Shaping a nanobody against a polyketide cyclase family protein

The target, a polyketide cyclase / dehydrase and lipid transport protein from Geodermatophilaceae: MSSVTGTRELPERRDDVWRALAVLAPYCPVCDVSYVVTGSGRRTTFVAVPGRPEGEPPEGAPRGRIVEWVPGRVVVTSLELTPETWTTRIELADTPAGGTQVTLTITHETRAKGRLARLVHGRAARPMVAQTVESELDKVPAHVALVRGG

The starting nanobody: QVQLVESGGGLVQAGDSLTLSCAASGRTDIIKSVGWFRQHPGKEREFVASIWMSVILMYYADSVKGRFTISRDDVKNMVYLQMNSLKPEDTAVYYCAASRDSKVYMGAEQYDYWGQGTQVTVSS

Predicted complex (target, then binder):
Amino acid sequence: MSSVTGTRELPERRDDVWRALAVLAPYCPVCDVSYVVTGSGRRTTFVAVPGRPEGEPPEGAPRGRIVEWVPGRVVVTSLELTPETWTTRIELADTPAGGTQVTLTITHETRAKGRLARLVHGRAARPMVAQTVESELDKVPAHVALVRGG
Amino acid sequence: QVQLVESGGGLVQAGDSLTLSCAASGRTDIIKSVGWFRQHPGKEREFVASIWMSVILMYYADSVKGRFTISRDDVKNMVYLQMNSLKPEDTAVYYCAASRDSKVYMGAEQYDYWGQGTQVTVSS
Repeated sequence: MSSVTGTRELPERRDDVWRALAVLAPYCPVCDVSYVVTGSGRRTTFVAVPGRPEGEPPEGAPRGRIVEWVPGRVVVTSLELTPETWTTRIELADTPAGGTQVTLTITHETRAKGRLARLVHGRAARPMVAQTVESELDKVPAHVALVRGG
Repeated sequence: QVQLVESGGGLVQAGDSLTLSCAASGRTDIIKSVGWFRQHPGKEREFVASIWMSVILMYYADSVKGRFTISRDDVKNMVYLQMNSLKPEDTAVYYCAASRDSKVYMGAEQYDYWGQGTQVTVSS
């Protein structure tokens, strides 16, 4: 099991940033991804599908769930990305200047059998995880702009 | 505009592992998804696995799920296919393909750019 963390500061208030990031939209134009959500609260599950939805999600589409939800502060999701499970934690904190610090952590664990295989696959996945942390953080201003404009 | 070059194919025995690589060059910024396909002798290309560029999502054909892993490295403009527990029925020419559309899944006709292919042969 391995984790990668990144941080960004934004001038927007924490509530505005929370509203922009703590959402599983039917379609997100920033990420070009759609979420098909079932349930509510801590029992929320979802399927992630690239692009705009057209009918039913493909069989085998990645499945996820909400693991933790602390309004305005923390959201944690788990996503099955065979052979790994990625647990994504977004944490928001106020900055002294009245803005928001966004901390994004992806913890990844390979479900392959055997301790050696799990270690090898986990190490091999780390560059992809690190690149994902940075790219998701780079999208945060666009997410906030979308919500403020709408 | 986009060039794709596969590498890593070869002759192996059943149960062995291989990693295929797909190197992308040219206008790689327009690529939204990358897929691996394979073609058995005398048959049409069949879907193996796909990965999306704007967000990490992966799909696998049932016949390879659990044995094959697709991954990518955006800094190197590489997509990989790790093939474990290889079987004689995995013998095929493997192709890397790329699409400018995120809504592509398993259909070969949905992919705009194709590599030349790399042969994988799995003997008993």

The site combines target strands (V33, A48 to P50, L81, W86), neighboring loops and a helical face (M128, Q131, T132, K139). The nanobody meets it with CDR2, CDR3 and some framework. Numbering runs sequentially along each chain, without an antibody scheme. All structures and binding effects here are computed, and only experiments could confirm them.

Changes are always in the binder, and the residues they touch belong to the target. Each variant is built on the current lead, initially the starting nanobody, and compared with it.

1. The first variant changes I to V at position 56 and L to W at 57 in CDR2, and S to L at 102 in CDR3. I56 packs against W86, M128 and T132, L57 against A48, P50 and P62, and S102 touches P50 and hydrogen-bonds to D32. It is expected to be a much weaker binder, with no reliable pose. Tryptophan may crowd its niche, and leucine cannot supply serine's hydrogen bond.

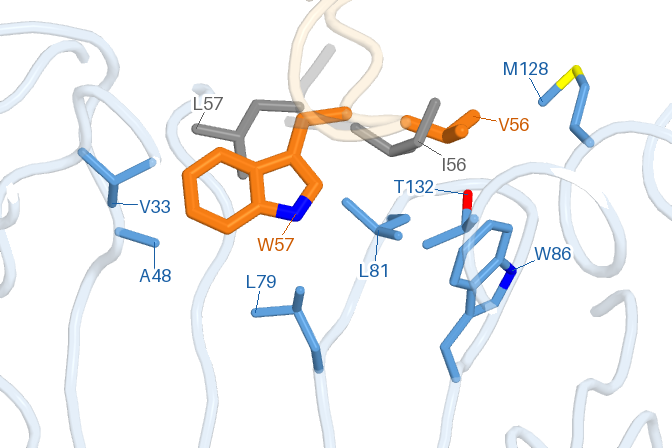
L to W at 57 and I to V at 56 near target A48, L81 and W86, with old side chains gray, new ones orange and target residues blue. Here and below, any dashes link polar atoms that lie close in one sampled model; some don't hold up in repeat predictions, and the text doesn't count them.

2. Next come W to E at position 52 in CDR2, where the ring lies on P50, and S to N at 102, the partner of D32. A much weaker binder is expected, and no trustworthy complex emerges. Glutamate plausibly fails because it replaces a ring with negative charge near acidic D32.

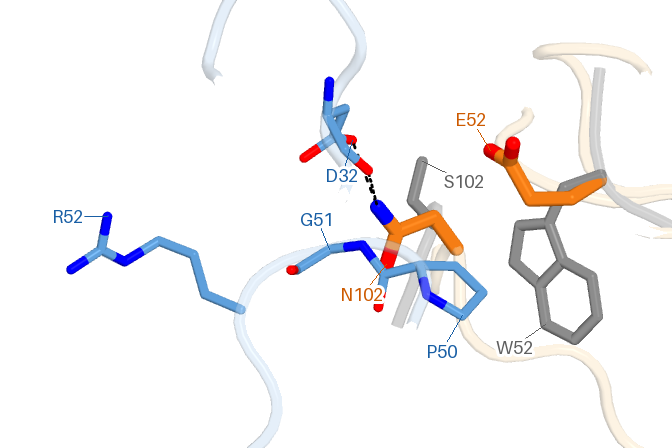
S to N at 102 and W to E at 52, with target D32 and P50.

3. CDR2 takes S to N at position 54, I to P at 56 and M to K at 58. S54 hydrogen-bonds to the C31 backbone and, through its own backbone, to K139; I56 contacts W86, M128 and T132; M58 rests on L81. The variant is expected to bind far more weakly, and its placement is uncertain. Proline may distort the loop, while lysine brings charge to a greasy surface.

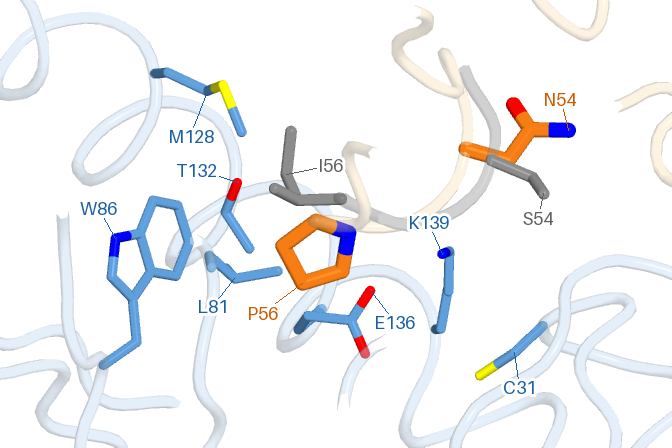
I to P at 56 and S to N at 54, with target C31, W86 and K139.

4. S to Y at position 54 alters the link to C31 and K139, and L to H at 57 the contact with A48, P50 and P62. The prediction is a much weaker binder without a dependable pose. Tyrosine may be too large, and histidine too polar.

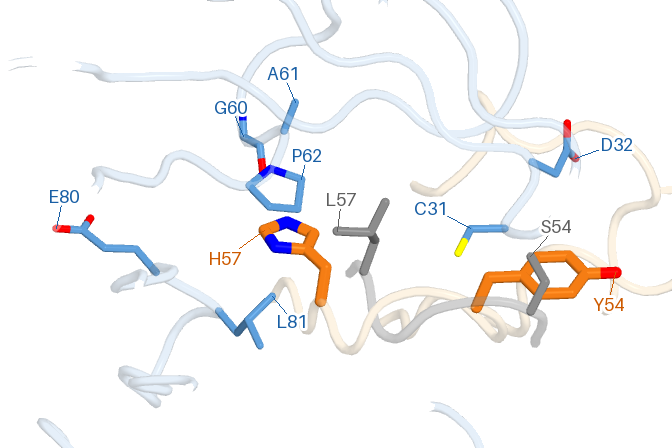
L to H at 57 and S to Y at 54, with target C31 and P62.

5. L to I at position 57, again beside A48, P50 and P62, accompanies M to H at 106, a CDR3 residue without steady contact. This is expected to be a stronger binder and becomes the current lead. I57 keeps those neighbors and adds V49, while H106 stays unengaged. Aliphatic packing probably suits this niche, though neither change is tested alone.

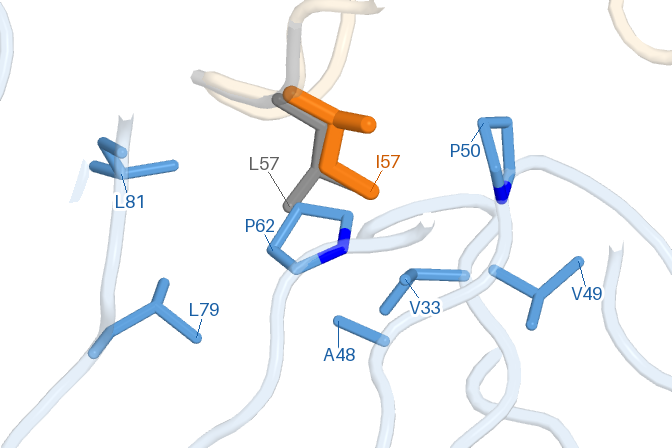
L to I at 57, with target A48, V49, P50 and P62.

6. Here S to V at position 54, next to C31 and K139, joins V to T at 55, which packs on V33. A weaker binder is expected. V54 touches C31 without hydrogen-bonding to it, and T55 still meets V33. Binder Y60 and D73 lose their bonds to T82 and Q131, suggesting a shift that reaches the framework.

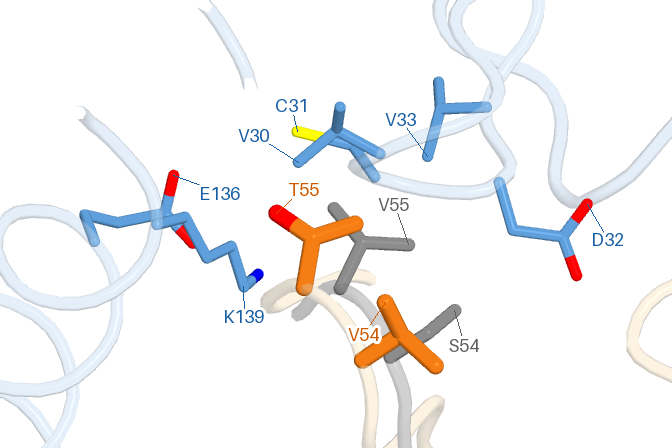
S to V at 54 and V to T at 55, with target C31, V33 and K139.

7. This variant has V to M at position 34 in CDR1, I to P at 56 and I to L at 57. V34 has no steady partner, I56 touches L81, W86, M128 and T132, and I57 touches A48 to P50 and P62. It is expected to be a far weaker binder. P56 loses L81 and M128, while L57 trades V49 for V33. Proline is a likely culprit, though M34 could disturb the fold.

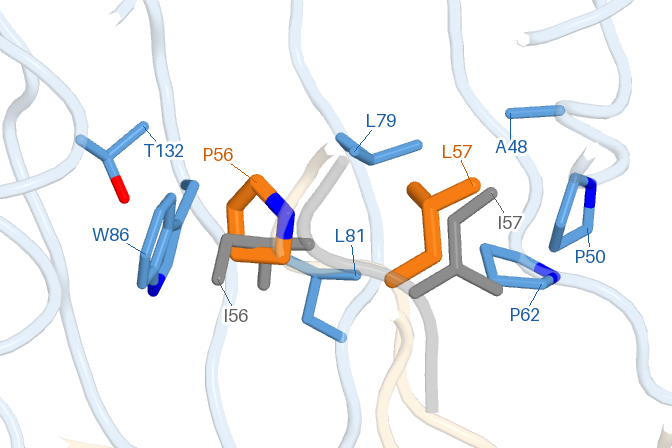
I to L at 57 and I to P at 56, with target P50, L81 and W86.

8. The changes are I to Y at position 57, Y to M at 59 in CDR2 and K to Y at 103 in CDR3. I57 occupies its niche, Y59 covers P58 and G60 to P62, and K103 only grazes P50, R52 and E54. Binding is expected to be much weaker, with no settled pose. A ring may overfill the niche, and methionine lacks tyrosine's flat face.

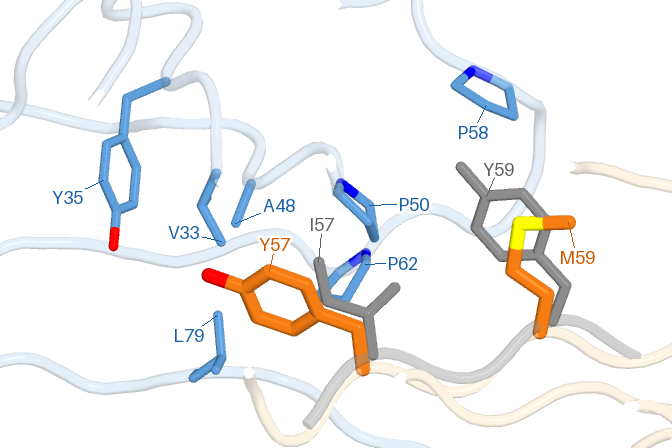
I to Y at 57 and Y to M at 59, with target A48, P58 and P62.

9. W to F at position 52, on P50, is paired with S to N at 54, bonded to C31 and K139. The result is expected to be a stronger binder and is now the current lead. F52 retains P50, and N54 keeps only the backbone bond to K139. The contacts leave the gain unexplained, although the smaller ring may fit more easily.

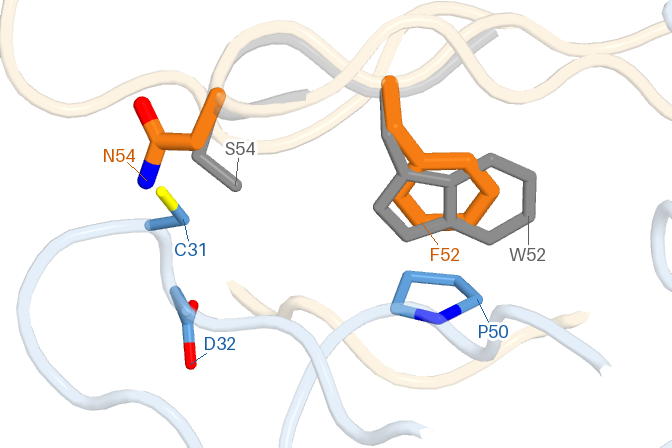
S to N at 54 and W to F at 52, with target C31, D32 and P50.

10. Now CDR2 receives I to W at position 51, N to Y at 54 and Y to Q at 59. I51 brushes M128, N54 bonds to K139, and Y59 lies across P50, P58, G60 and A61. A far weaker binder is expected, with no credible docking. Added bulk and the lost ring could both contribute.

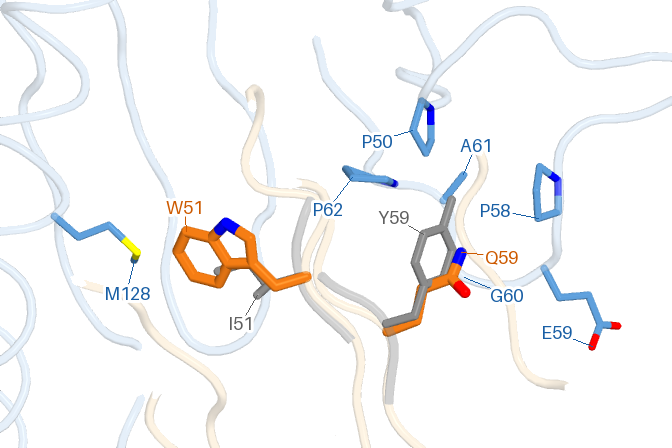
Y to Q at 59 and I to W at 51, laid onto the earlier pose beside target P58 and M128.

11. N to P at position 54 affects the K139 partner, and Y to K at 59 the ring over P50 and P58. This variant is expected to be much weaker, and its pose is unresolved. Proline may strain the backbone that meets K139, and lysine probably covers the target's prolines poorly.

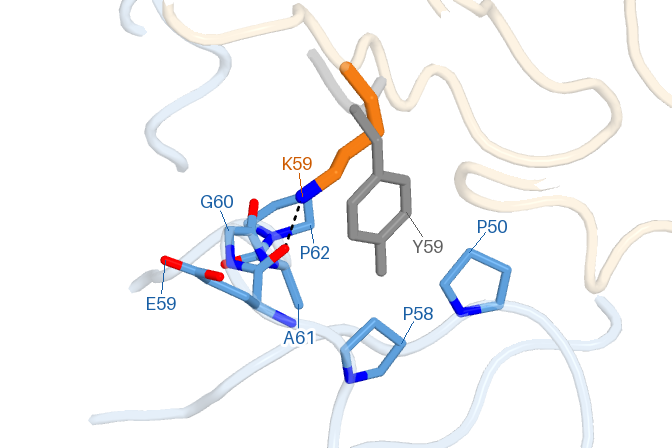
Y to K at 59, with target P50, P58 and A61.

12. I to L at position 57, against A48 to P50 and P62, comes with H to R at 106 and G to S at 107, CDR3 residues lacking steady contacts. A stronger binder is expected, and it becomes the current lead. L57 keeps the same neighbors, R106 hydrogen-bonds to the E59 backbone, and S107 remains unengaged. Binder Y59 gains a bond to the A48 backbone, while binder D62 comes near like-charged E59. Arginine's reach may help, but its contribution is not isolated.

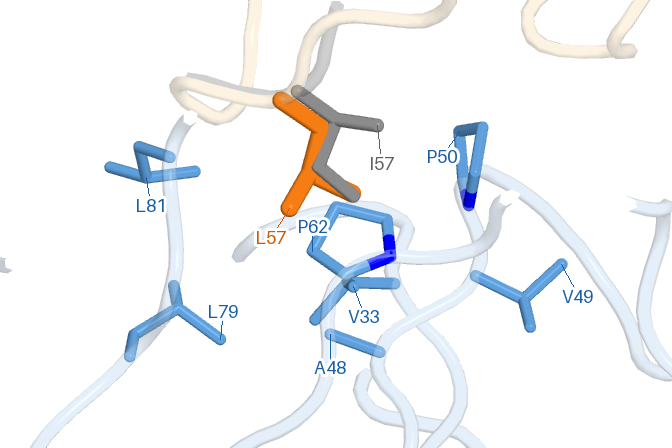
I to L at 57, with target A48, V49, P50 and P62.

13. The next pair is N to S at position 54, bonded to K139, and V to K at 55, packed on V33. It is expected to make a much weaker binder. S54 lacks the K139 bond, and K55 leaves V33 for M128. Since serine served in earlier leads, lysine probably displaces the loop from a nonpolar spot.

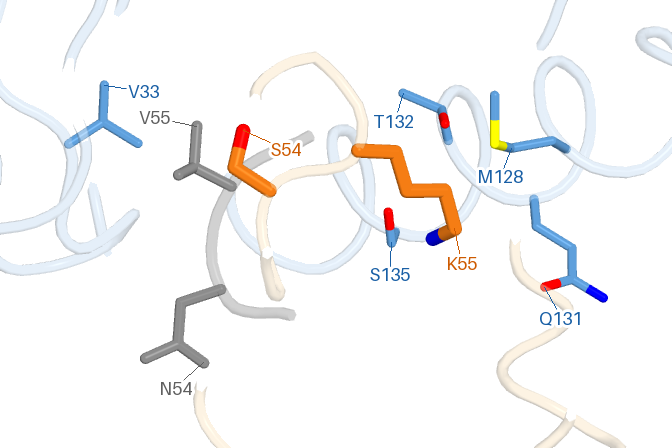
V to K at 55 and N to S at 54 near target V33 and M128, with the old binder laid onto the new pose.

14. M to I at position 58 alters the L81 contact, and Y to W at 59 replaces a ring that spans P50, P58 and G60 to P62 and bonds to A48. The expectation is a much weaker binder. I58 merely skims L81, and W59 loses P58 and the A48 bond. Methionine's length and tyrosine's hydroxyl may both matter.

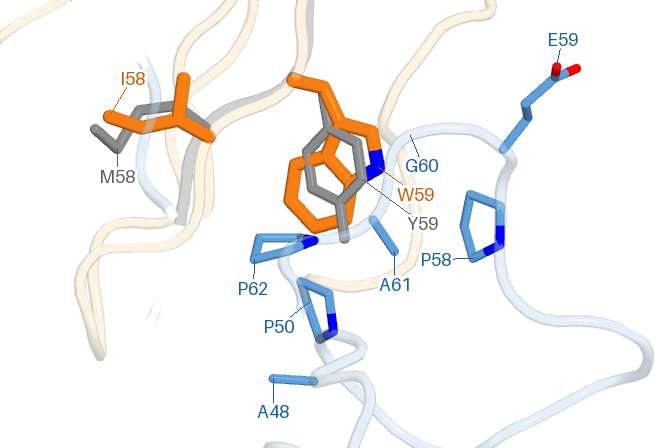
Y to W at 59 and M to I at 58, with target A48, P58 and P62.

15. T to I at position 28, a CDR1 residue without steady contact, accompanies N to S at 54, the K139 partner. This is expected to be a comparable binder, so the current lead stays. I28 finds no partner, and S54 bonds to both C31 and K139. Serine and asparagine thus seem interchangeable, which points toward F52 in variant 9 and K55 in variant 13.

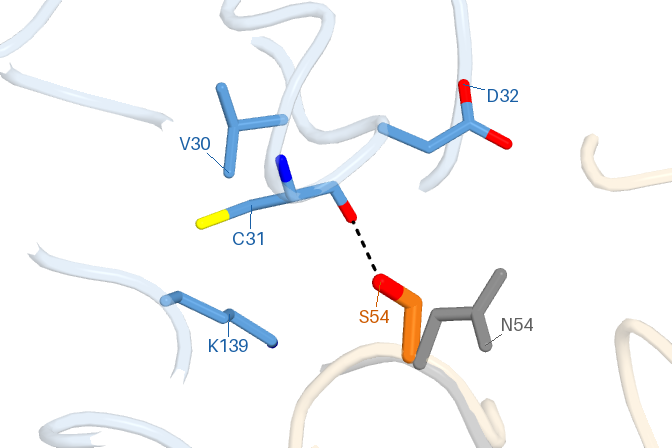
N to S at 54, with target C31 and K139.

16. F to W at position 52, on P50, joins M to R at 53 in CDR2 and S to T at 99 in CDR3, neither in steady contact. A much weaker binder is expected. W52 adds D32, R53 and T99 find no partners, and binder L57 loses V49. The contacts explain little of so large a drop; the loops may be reshaped.

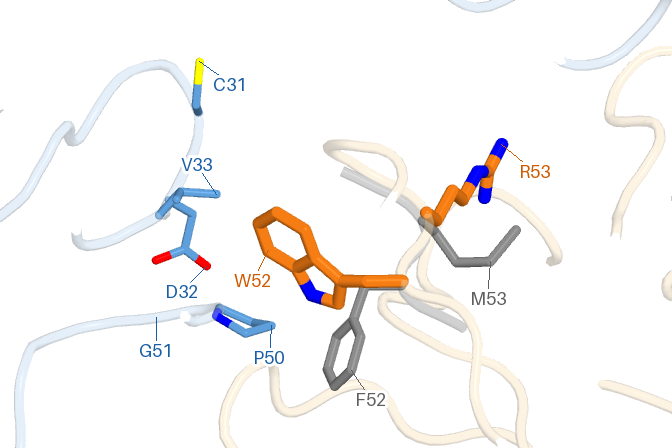
F to W at 52 and M to R at 53, with target D32 and P50.

17. This variant combines F to W at position 52, M to K at 58 and R to Y at 106, residues that meet P50, L81 and E59 respectively. It is expected to be far weaker. W52 keeps P50, and Y106 keeps the E59 bond and adds P58. K58 leaves L81 for M128 and a salt bridge with E84, while binder Y59 loses its A48 bond. The new charge pair apparently cannot repay the disturbed packing.

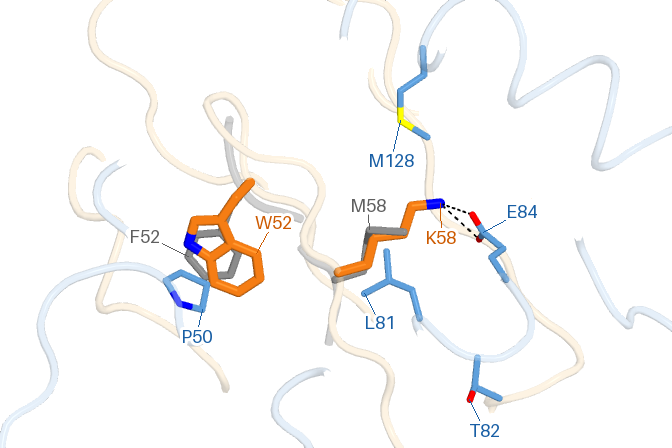
M to K at 58 and F to W at 52, with target L81, E84 and P50.

The best design is variant 12, expected to be a much stronger binder than the start, with a confidently modelled interface. It carries W to F at position 52, S to N at 54, M to R at 106 and G to S at 107.

Its sequence: QVQLVESGGGLVQAGDSLTLSCAASGRTDIIKSVGWFRQHPGKEREFVASIFMNVILMYYADSVKGRFTISRDDVKNMVYLQMNSLKPEDTAVYYCAASRDSKVYRSAEQYDYWGQGTQVTVSS

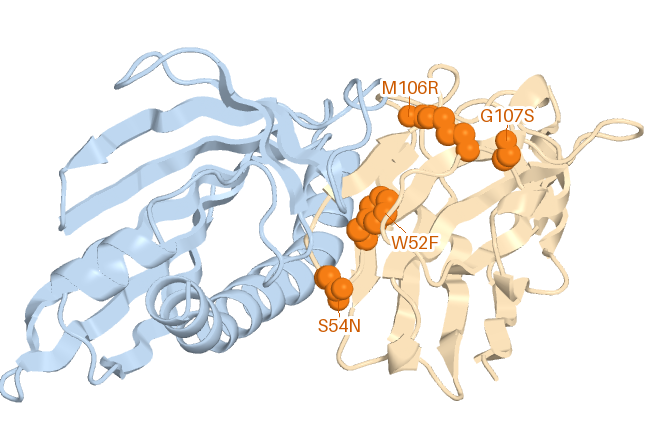
The final complex, with the target pale blue, the binder pale orange and side chains that differ from the start as orange spheres.

The predictions favor a largely nonpolar CDR2 with closely matched side chains: F52 on target P50, V55 on V33, I56 on W86 and M128, leucine or isoleucine at 57 between A48 and P62, M58 on L81, and Y59 across the P58 loop. Position 54 suits serine or asparagine, with its backbone meeting K139.

Around this core, they favor binder S102, K103 and R106 meeting target D32, E54 and E59. Framework Y60 and D73 bond to target T82 and Q131, though neither was varied.

The predictions disfavor proline at 54 or 56, charge at 52, 55 or 58, rings at 54 or 57, and replacing Y59. These changes came in combinations, so each warning remains an inference.